A phenylalanine on a helix of the target, a SnoaL-like domain-containing protein, lay at the centre of a hydrophobic patch where several helices of a 90-residue minibinder met. Structures and binding changes alike came from computer predictions for each variant, and nothing was measured.

Target sequence: MENIVEKFYTALKKCDGPTMASCYHKDVVFEDPAFGILKGERAKAMWLMLCESQKGKGFNVEFSDINANDKTGSAHWEAIYNFSKTGRKVHNKIDASFEFKDGLIIKHTDEFNLHKWAKQAMGIKGIFFGGMQFFKNKLQSQTNYLLDKFMA

Starting binder: MKISKFSKKEQKAFYKTMKKKGAKLLKKMEKKGISGEQVLNNKKYQKIFIKEMGADPDDDPEALKLAIKALNGISKGDDVPAQKLLDYLN

The predicted pose of the binder on its target:
């Protein structure tokens, strides 16, 4: 059984960005708390950037509860890694939902608790700031800036 | 990756949020029979405070020290320690 969601996360476990990108429809819309909404080539590039940044650095992915039919899907996945700016261990837990078109992912939404992520990644600074909307706005601005540089 | 420093408006929002959350935390400590003064002067109660914050005790000892002083200041209506914590984190 070749499930495209399973293919996607198996590729993520291997930091195989090109294979992850191949799972996406050209008109894909991706959304998560850290980047906001990314469309098309930007969504593909985000996974390429993540994979390049994490290759060889002990990035650990586990996924479970995959449910998919021809139209929609869902999964639970978790990432364990060291946040490069602080060296702090992050264990992020994500619930993903998918829509498919022509056998490819055309919509992908990741949901996770941004405040819990910030607490882990930034420590006490994350405890105080990580639940604030301006923190989310600043994080998204910085992540998109990095993505712009990656794609340039 | 760097998040830019906070504007003065954002710092004011932080201060309001921290004072509100600090008051809630102080109330939780008081329900356990622990005053802000006791947290300042007692390592056992400092460990309880750190756990109630959801913080790692080995994480940034200076920030934890400032947070403990901020809690004590809030209990006495003194905003100076909370301002020092904001300056350190910014």
């Amino acid at each position: 059984m070749e499930n495209i969601v399973e293919k996607f996360y198996t590729a993520l476990k291997k930091c195989d960005g090109p294979t992850m990108a191949s799972c996406y429809h050209k008109d894909v819309v991706f959304e998560d708390p850290a980047f906001g909404i990314l469309k098309g080539e930007r969504a593909k590039a985000m996974w390429l950037m993540l994979c390049e940044s994490q290759k060889g650095k002990g990035f650990n992915v586990e996924f479970s509860d995959i449910n998919a039919n021809d139209k929609t899907g869902s999964a639970h996945w978790e990432a364990i890694y060291n946040f490069s700016k602080t060296g702090r261990k992050v264990h992020n837990k994500i619930d993903a939902s998918f829509e498919f078109k022509d056998g490819l992912i055309i919509k992908h939404t990741d949901e996770f608790n941004l405040h819990k992520w910030a607490k882990q990644a930034m420590g006490i600074k994350g405890i105080f700031f990580g639940g604030m909307q301006f923190f989310k706005n600043k994080l998204q601005s910085q992540t998109n800036y990095l993505l712009d540089k990656f794609m340039a | 990756m760097k998040i830019s420093k906070f504007s003065k408006k954002e710092q004011k929002a932080f201060y309001k949020t921290m004072k509100k959350k600090g008051a809630k935390l102080l109330k939780k400590m008081e329900k356990k029979g622990i005053s802000g003064e006791q947290v300042l002067n007692n390592k056992k109660y400092q460990k309880i405070f750190i756990k109630e914050m959801g913080a790692d005790p080995d994480d940034d000892p200076e920030a934890l020290k400032l947070a403990i002083k901020a809690l004590n200041g809030i209990s006495k209506g003194d905003d100076v320690p909370a301002q020092k914590l904001l300056d350190y984190l910014n």

That phenylalanine, target F128, was contacted at the start by binder F14, M18, M53, L85 and L89. Target I124, F129 and F134 extended the patch, while target R88 and K138 offered positive charges. Each round tested one substitution on the baseline, meaning the best design up to that point.

## Round 1: A55Y

A55Y ranked worse than the starting design. Binder A55 sat in a loop and only grazed target I127. The tyrosine variant could not be placed confidently on the target, so a lack of room for the ring is only an inference. Alanine stayed.

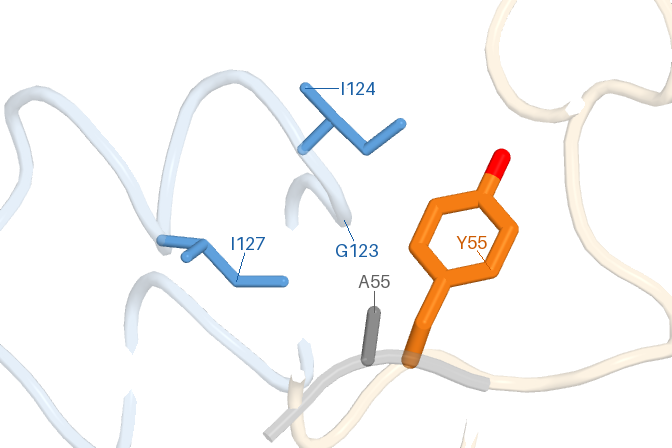
A55Y is shown with the old side chain in gray, the new one in orange, and target G123, I124 and I127 in blue. Here and below, any dashes link polar atoms that lie close in one sampled model; a bond that most other predictions lack is treated as absent in the text.

## Round 2: E10R

With E10R, the modelled interaction got much weaker. In helix 1, binder E10 had rested against target F134 and formed a salt bridge with target K138. Arginine reversed the charge and may have repelled that lysine, although there was no reliable model of the complex to confirm it. The substitution was dropped.

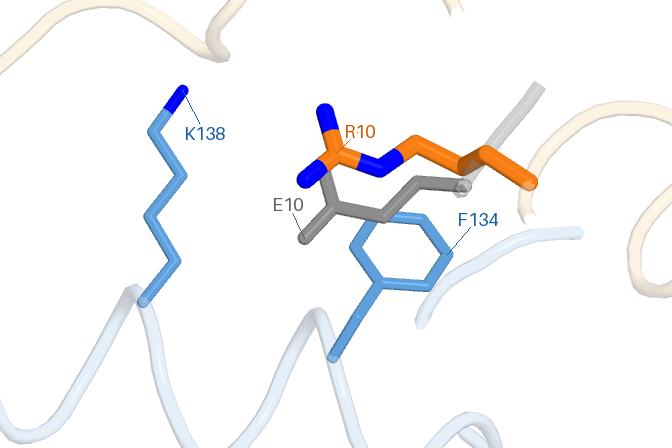
E10R is shown beside target F134 and K138.

## Round 3: A55L

A55L was predicted to impair binding and was not kept. Alanine's marginal contact with target I127 gave way to an uncertain binding arrangement. Since an aliphatic and an aromatic replacement both fared worse, this loop position probably suited a small residue.

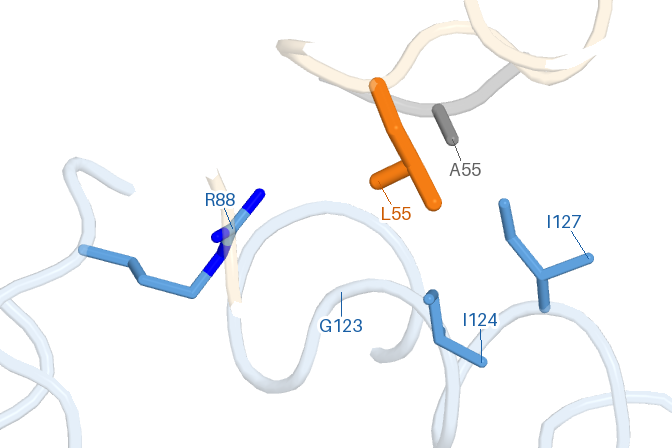
A55L appears with target R88, G123, I124 and I127.

## Round 4: L85Y

L85Y, in helix 5, made a far poorer predicted binder. The leucine had lain against target F128, and the tyrosine's position could not be established. A larger, rigid ring with a polar hydroxyl plausibly fitted badly in this nonpolar cluster. The baseline kept L85.

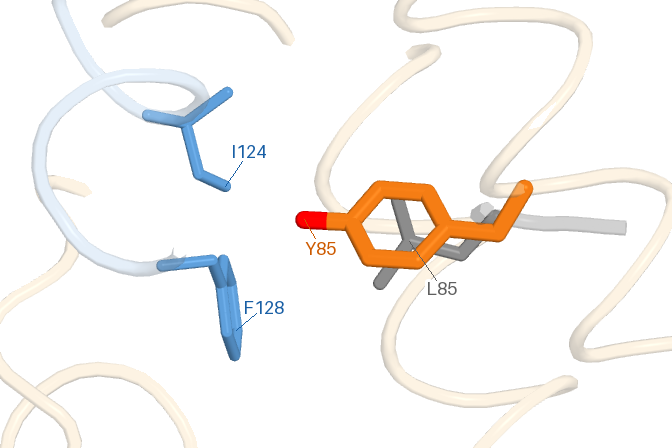
L85Y is drawn next to target I124 and F128.

## Round 5: D59Y

The loop substitution D59Y ranked lower and was set aside. Binder D59 had formed a salt bridge with target R88, which a neutral tyrosine could not supply. Losing that charge pair was the likely cost, though the variant's geometry remained unresolved.

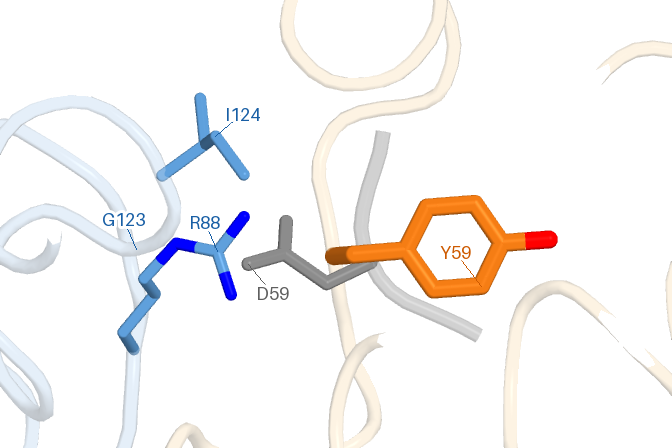
D59Y is shown with target R88, G123 and I124.

## Round 6: L64A

L64A weakened the modelled interaction, so leucine was retained. From helix 4, binder L64 had leaned on target I124. The alanine variant gave no dependable placement, but its short side chain may have left a gap at the interface or within the binder.

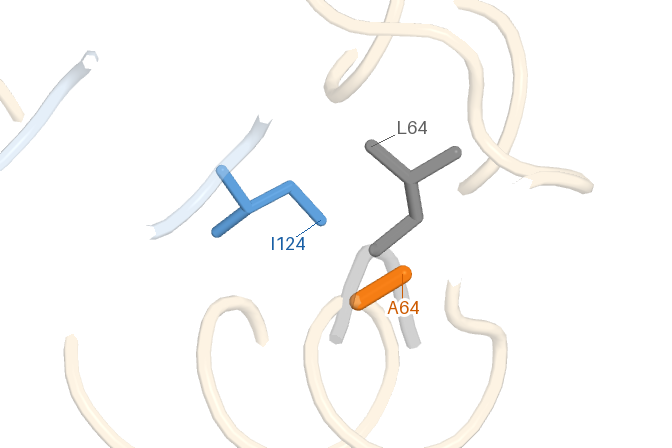
L64A appears beside target I124.

## Round 7: F14M

F14M ranked better and became the baseline. In helix 1, the phenylalanine had contacted target F128 and F129, whereas methionine lay against F129 and F134. Nearby, binder M18 gained contact with target F129, binder K21 with target F128, and binder L89 with target I124. Binder F6 lost target F129, and binder L89 lost target F128. A flexible chain may have let the helix settle more comfortably among the target's aromatic rings.

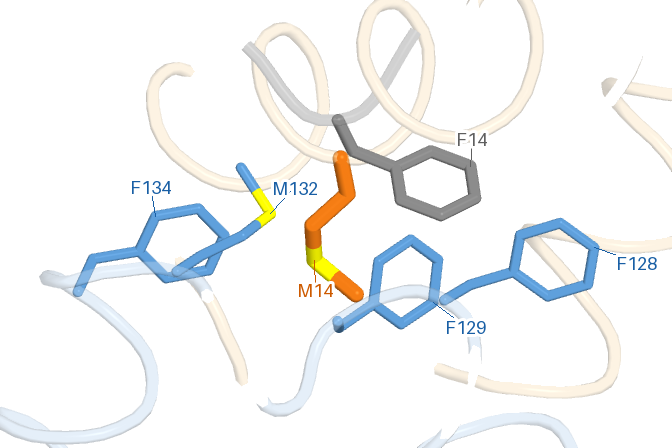
F14M is shown among target F128, F129, M132 and F134.

## Round 8: G22L

G22L was predicted to improve binding and was carried forward with F14M. Glycine at this helix 1 position had made no consistent contact with the target, while leucine reached target F128. The gain probably came from covering more of that ring, perhaps helped by leucine's greater tendency to form a helix.

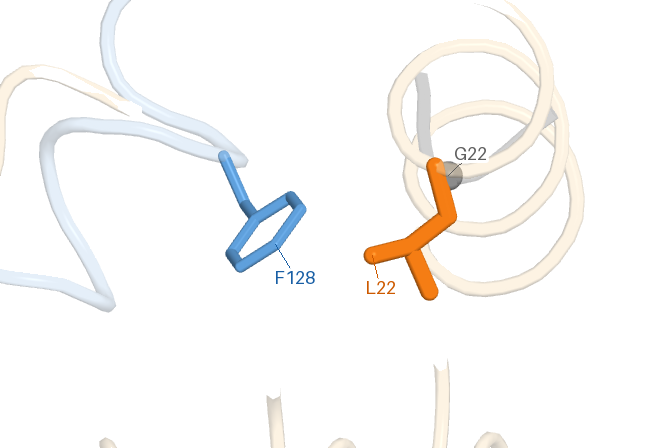
G22L is drawn with target F128.

## Round 9: L64I

L64I left the ranking essentially unchanged and was not adopted. Isoleucine only brushed target I124, where leucine had made fuller contact. Binder A55 picked up I124, while binder M1 and I3 lost target Q142 and M122, respectively. Taken with L64A, this suggested that hydrophobic bulk mattered more here than exact shape.

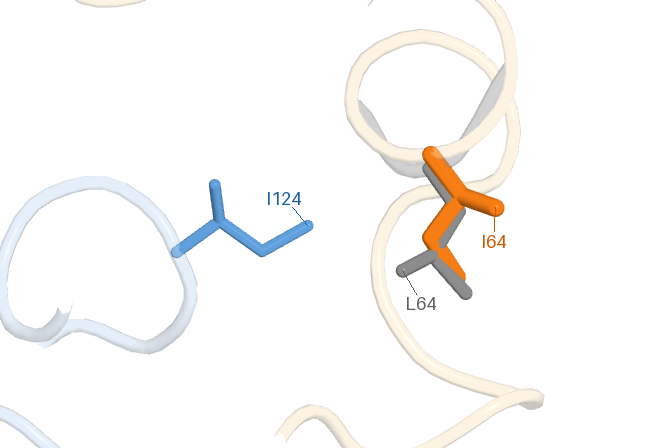
L64I is shown next to target I124.

## Round 10: I3N

After I3N, the modelled interaction was about as strong as before. Binder I3, in the N-terminal loop, had touched target M122. Asparagine found no lasting partner, and binder M1 lost target Q142, so these contacts seemed to contribute little in this baseline. Isoleucine stayed.

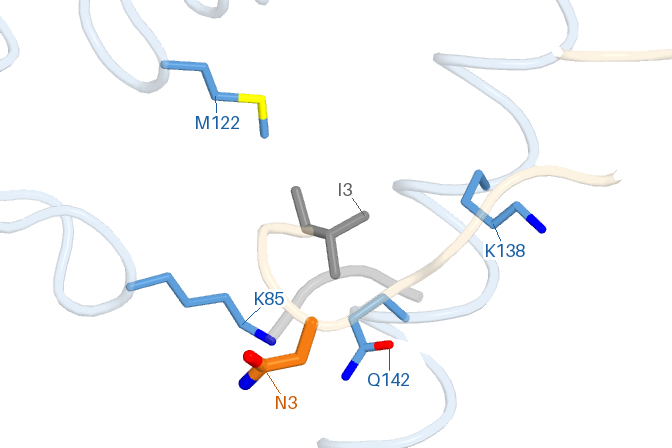
I3N appears with target K85, M122, K138 and Q142.

## Round 11: A63F

A63F, in helix 4, ranked worse and was discarded. Alanine had contacted target I124, and phenylalanine reached both I124 and F128. Binder A55 and D59 also came against I124, with D59 hydrogen bonding to its backbone. However, binder L85 lost target F128, binder L86 lost target F129, and binder M1 lost target Q142. The ring may have won its contacts by displacing more valuable ones made by helix 5.

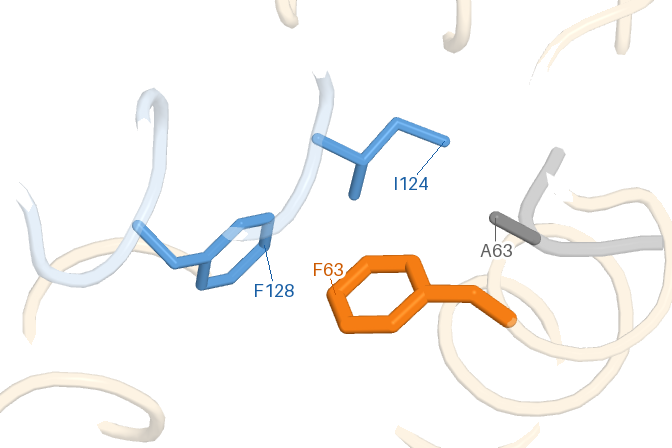
A63F is shown beside target I124 and F128.

## Round 12: M14K

M14K gave a comparable predicted binder, and the baseline kept methionine. Lysine lay against the same target residues, F129 and F134, although binder M1 lost target Q142. Its long hydrocarbon stem could presumably stand in for methionine while the charged tip stayed in water.

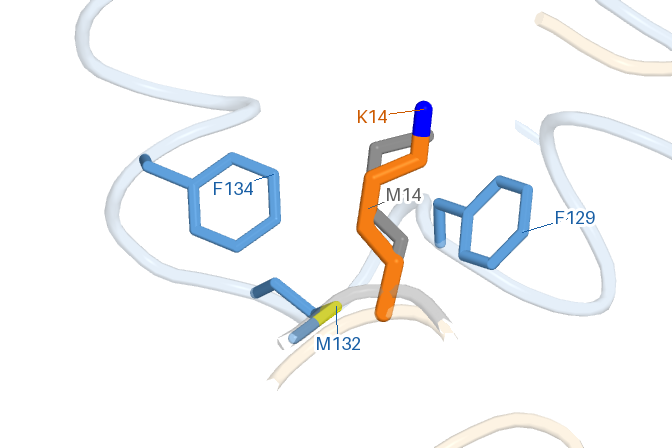
M14K is drawn with target F129, M132 and F134.

## Round 13: K5E

With K5E, the modelled interaction got stronger, and the substitution joined F14M and G22L in the baseline. Binder K5, in the N-terminal loop, had scarcely met target K138. Glutamate made a backbone hydrogen bond to K138 and a hydrogen bond to target Q142. Binder M1 gained a backbone hydrogen bond to target K125 and contacts with target F135 and K138.

In exchange, binder I3 left target M122, binder M53 left target F128, and the salt bridge from binder E10 to K138 disappeared. Replacing a positive charge with a negative one near K138 may have allowed the loop to lie more favorably.

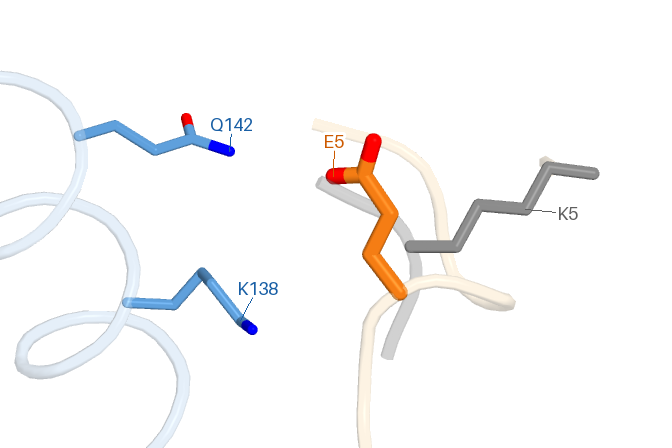
K5E is shown with target K138 and Q142.

## Round 14: A63V

A63V ranked about level with the baseline and was not taken up. By then alanine only skimmed target I124, and valine made firmer contact. Binder L89 gained contact with target K125, but binder L64 lost I124, binder I3 lost target F129, and binder K21 lost its hydrogen bond to the backbone of target I127. Gains and losses apparently balanced, with valine tolerated where the larger phenylalanine had not been.

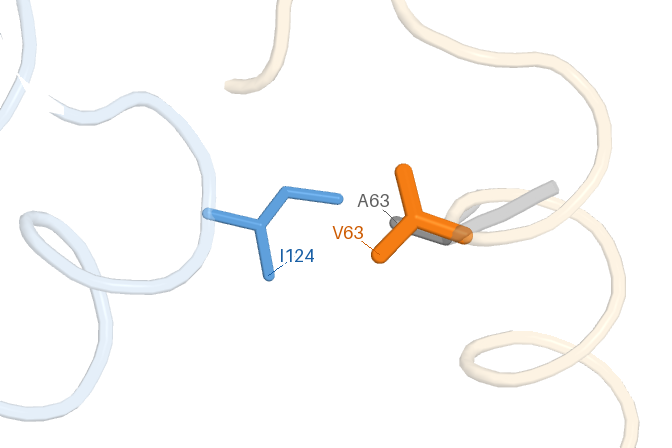
A63V appears next to target I124.

## Round 15: I3M

I3M produced a poorer predicted binder, so isoleucine remained. In this baseline binder I3 rested on target F129, whereas methionine held no stable contact. Binder K21 lost its hydrogen bond to the backbone of target I127, though binder E5 and M53 gained packing against target K138 and F128, respectively. The contrast with the unchanged ranking of I3N may reflect the loop's different contacts after K5E, but the two substitutions were never compared on the same baseline.

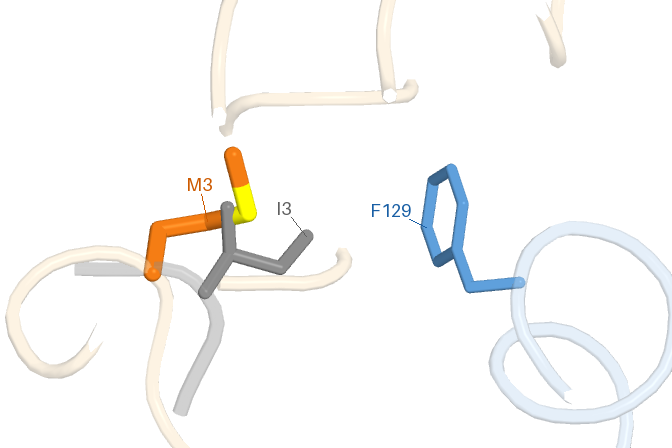
I3M is shown beside target F129.

## The resulting design

The best design overall carried K5E, F14M and G22L. It ranked far higher than the start, and its interface was predicted with confidence.

Final binder: MKISEFSKKEQKAMYKTMKKKLAKLLKKMEKKGISGEQVLNNKKYQKIFIKEMGADPDDDPEALKLAIKALNGISKGDDVPAQKLLDYLN

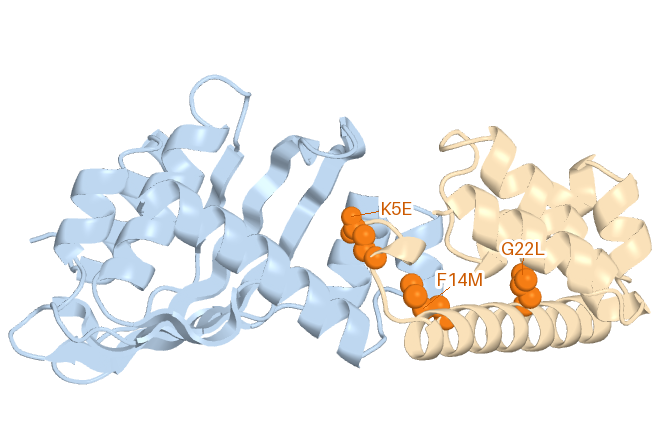
The whole final complex is shown with the target in pale blue, the binder in pale orange, and the side chains that differ from the start as orange spheres.

## What the predictions favored

The predictions favored hydrophobic cover over target I124, F128, F129 and F134. Binder M18, K21, L22, L85 and L89 surrounded F128, while binder I3, M14, M18 and L86 met F129. Binder M53, L64 and L89 covered I124, and binder F6, E10, A13 and M14 lay against F134. Position 14 did best with a long, flexible chain, either methionine or lysine. Leucine was preferred at 22 and 85, leucine or isoleucine served at 64, and alanine or valine served at 63.

Around that patch, acidic binder residues were favored near the target's positive charges, with glutamate at 5 and 10 near K138 and aspartate at 59 against R88. Hydrogen bonds from binder M1, E5, K21, L89 and N90 completed the modelled interface.

The changes to avoid were a positive charge at 5 or 10, loss of the acid at 59, bulky residues at 55, aromatic rings at 14, 63 or 85, alanine at 64, and methionine at 3 alongside E5. Added bulk was predicted to help where it reached target F128 without costing other contacts, as leucine did at position 22.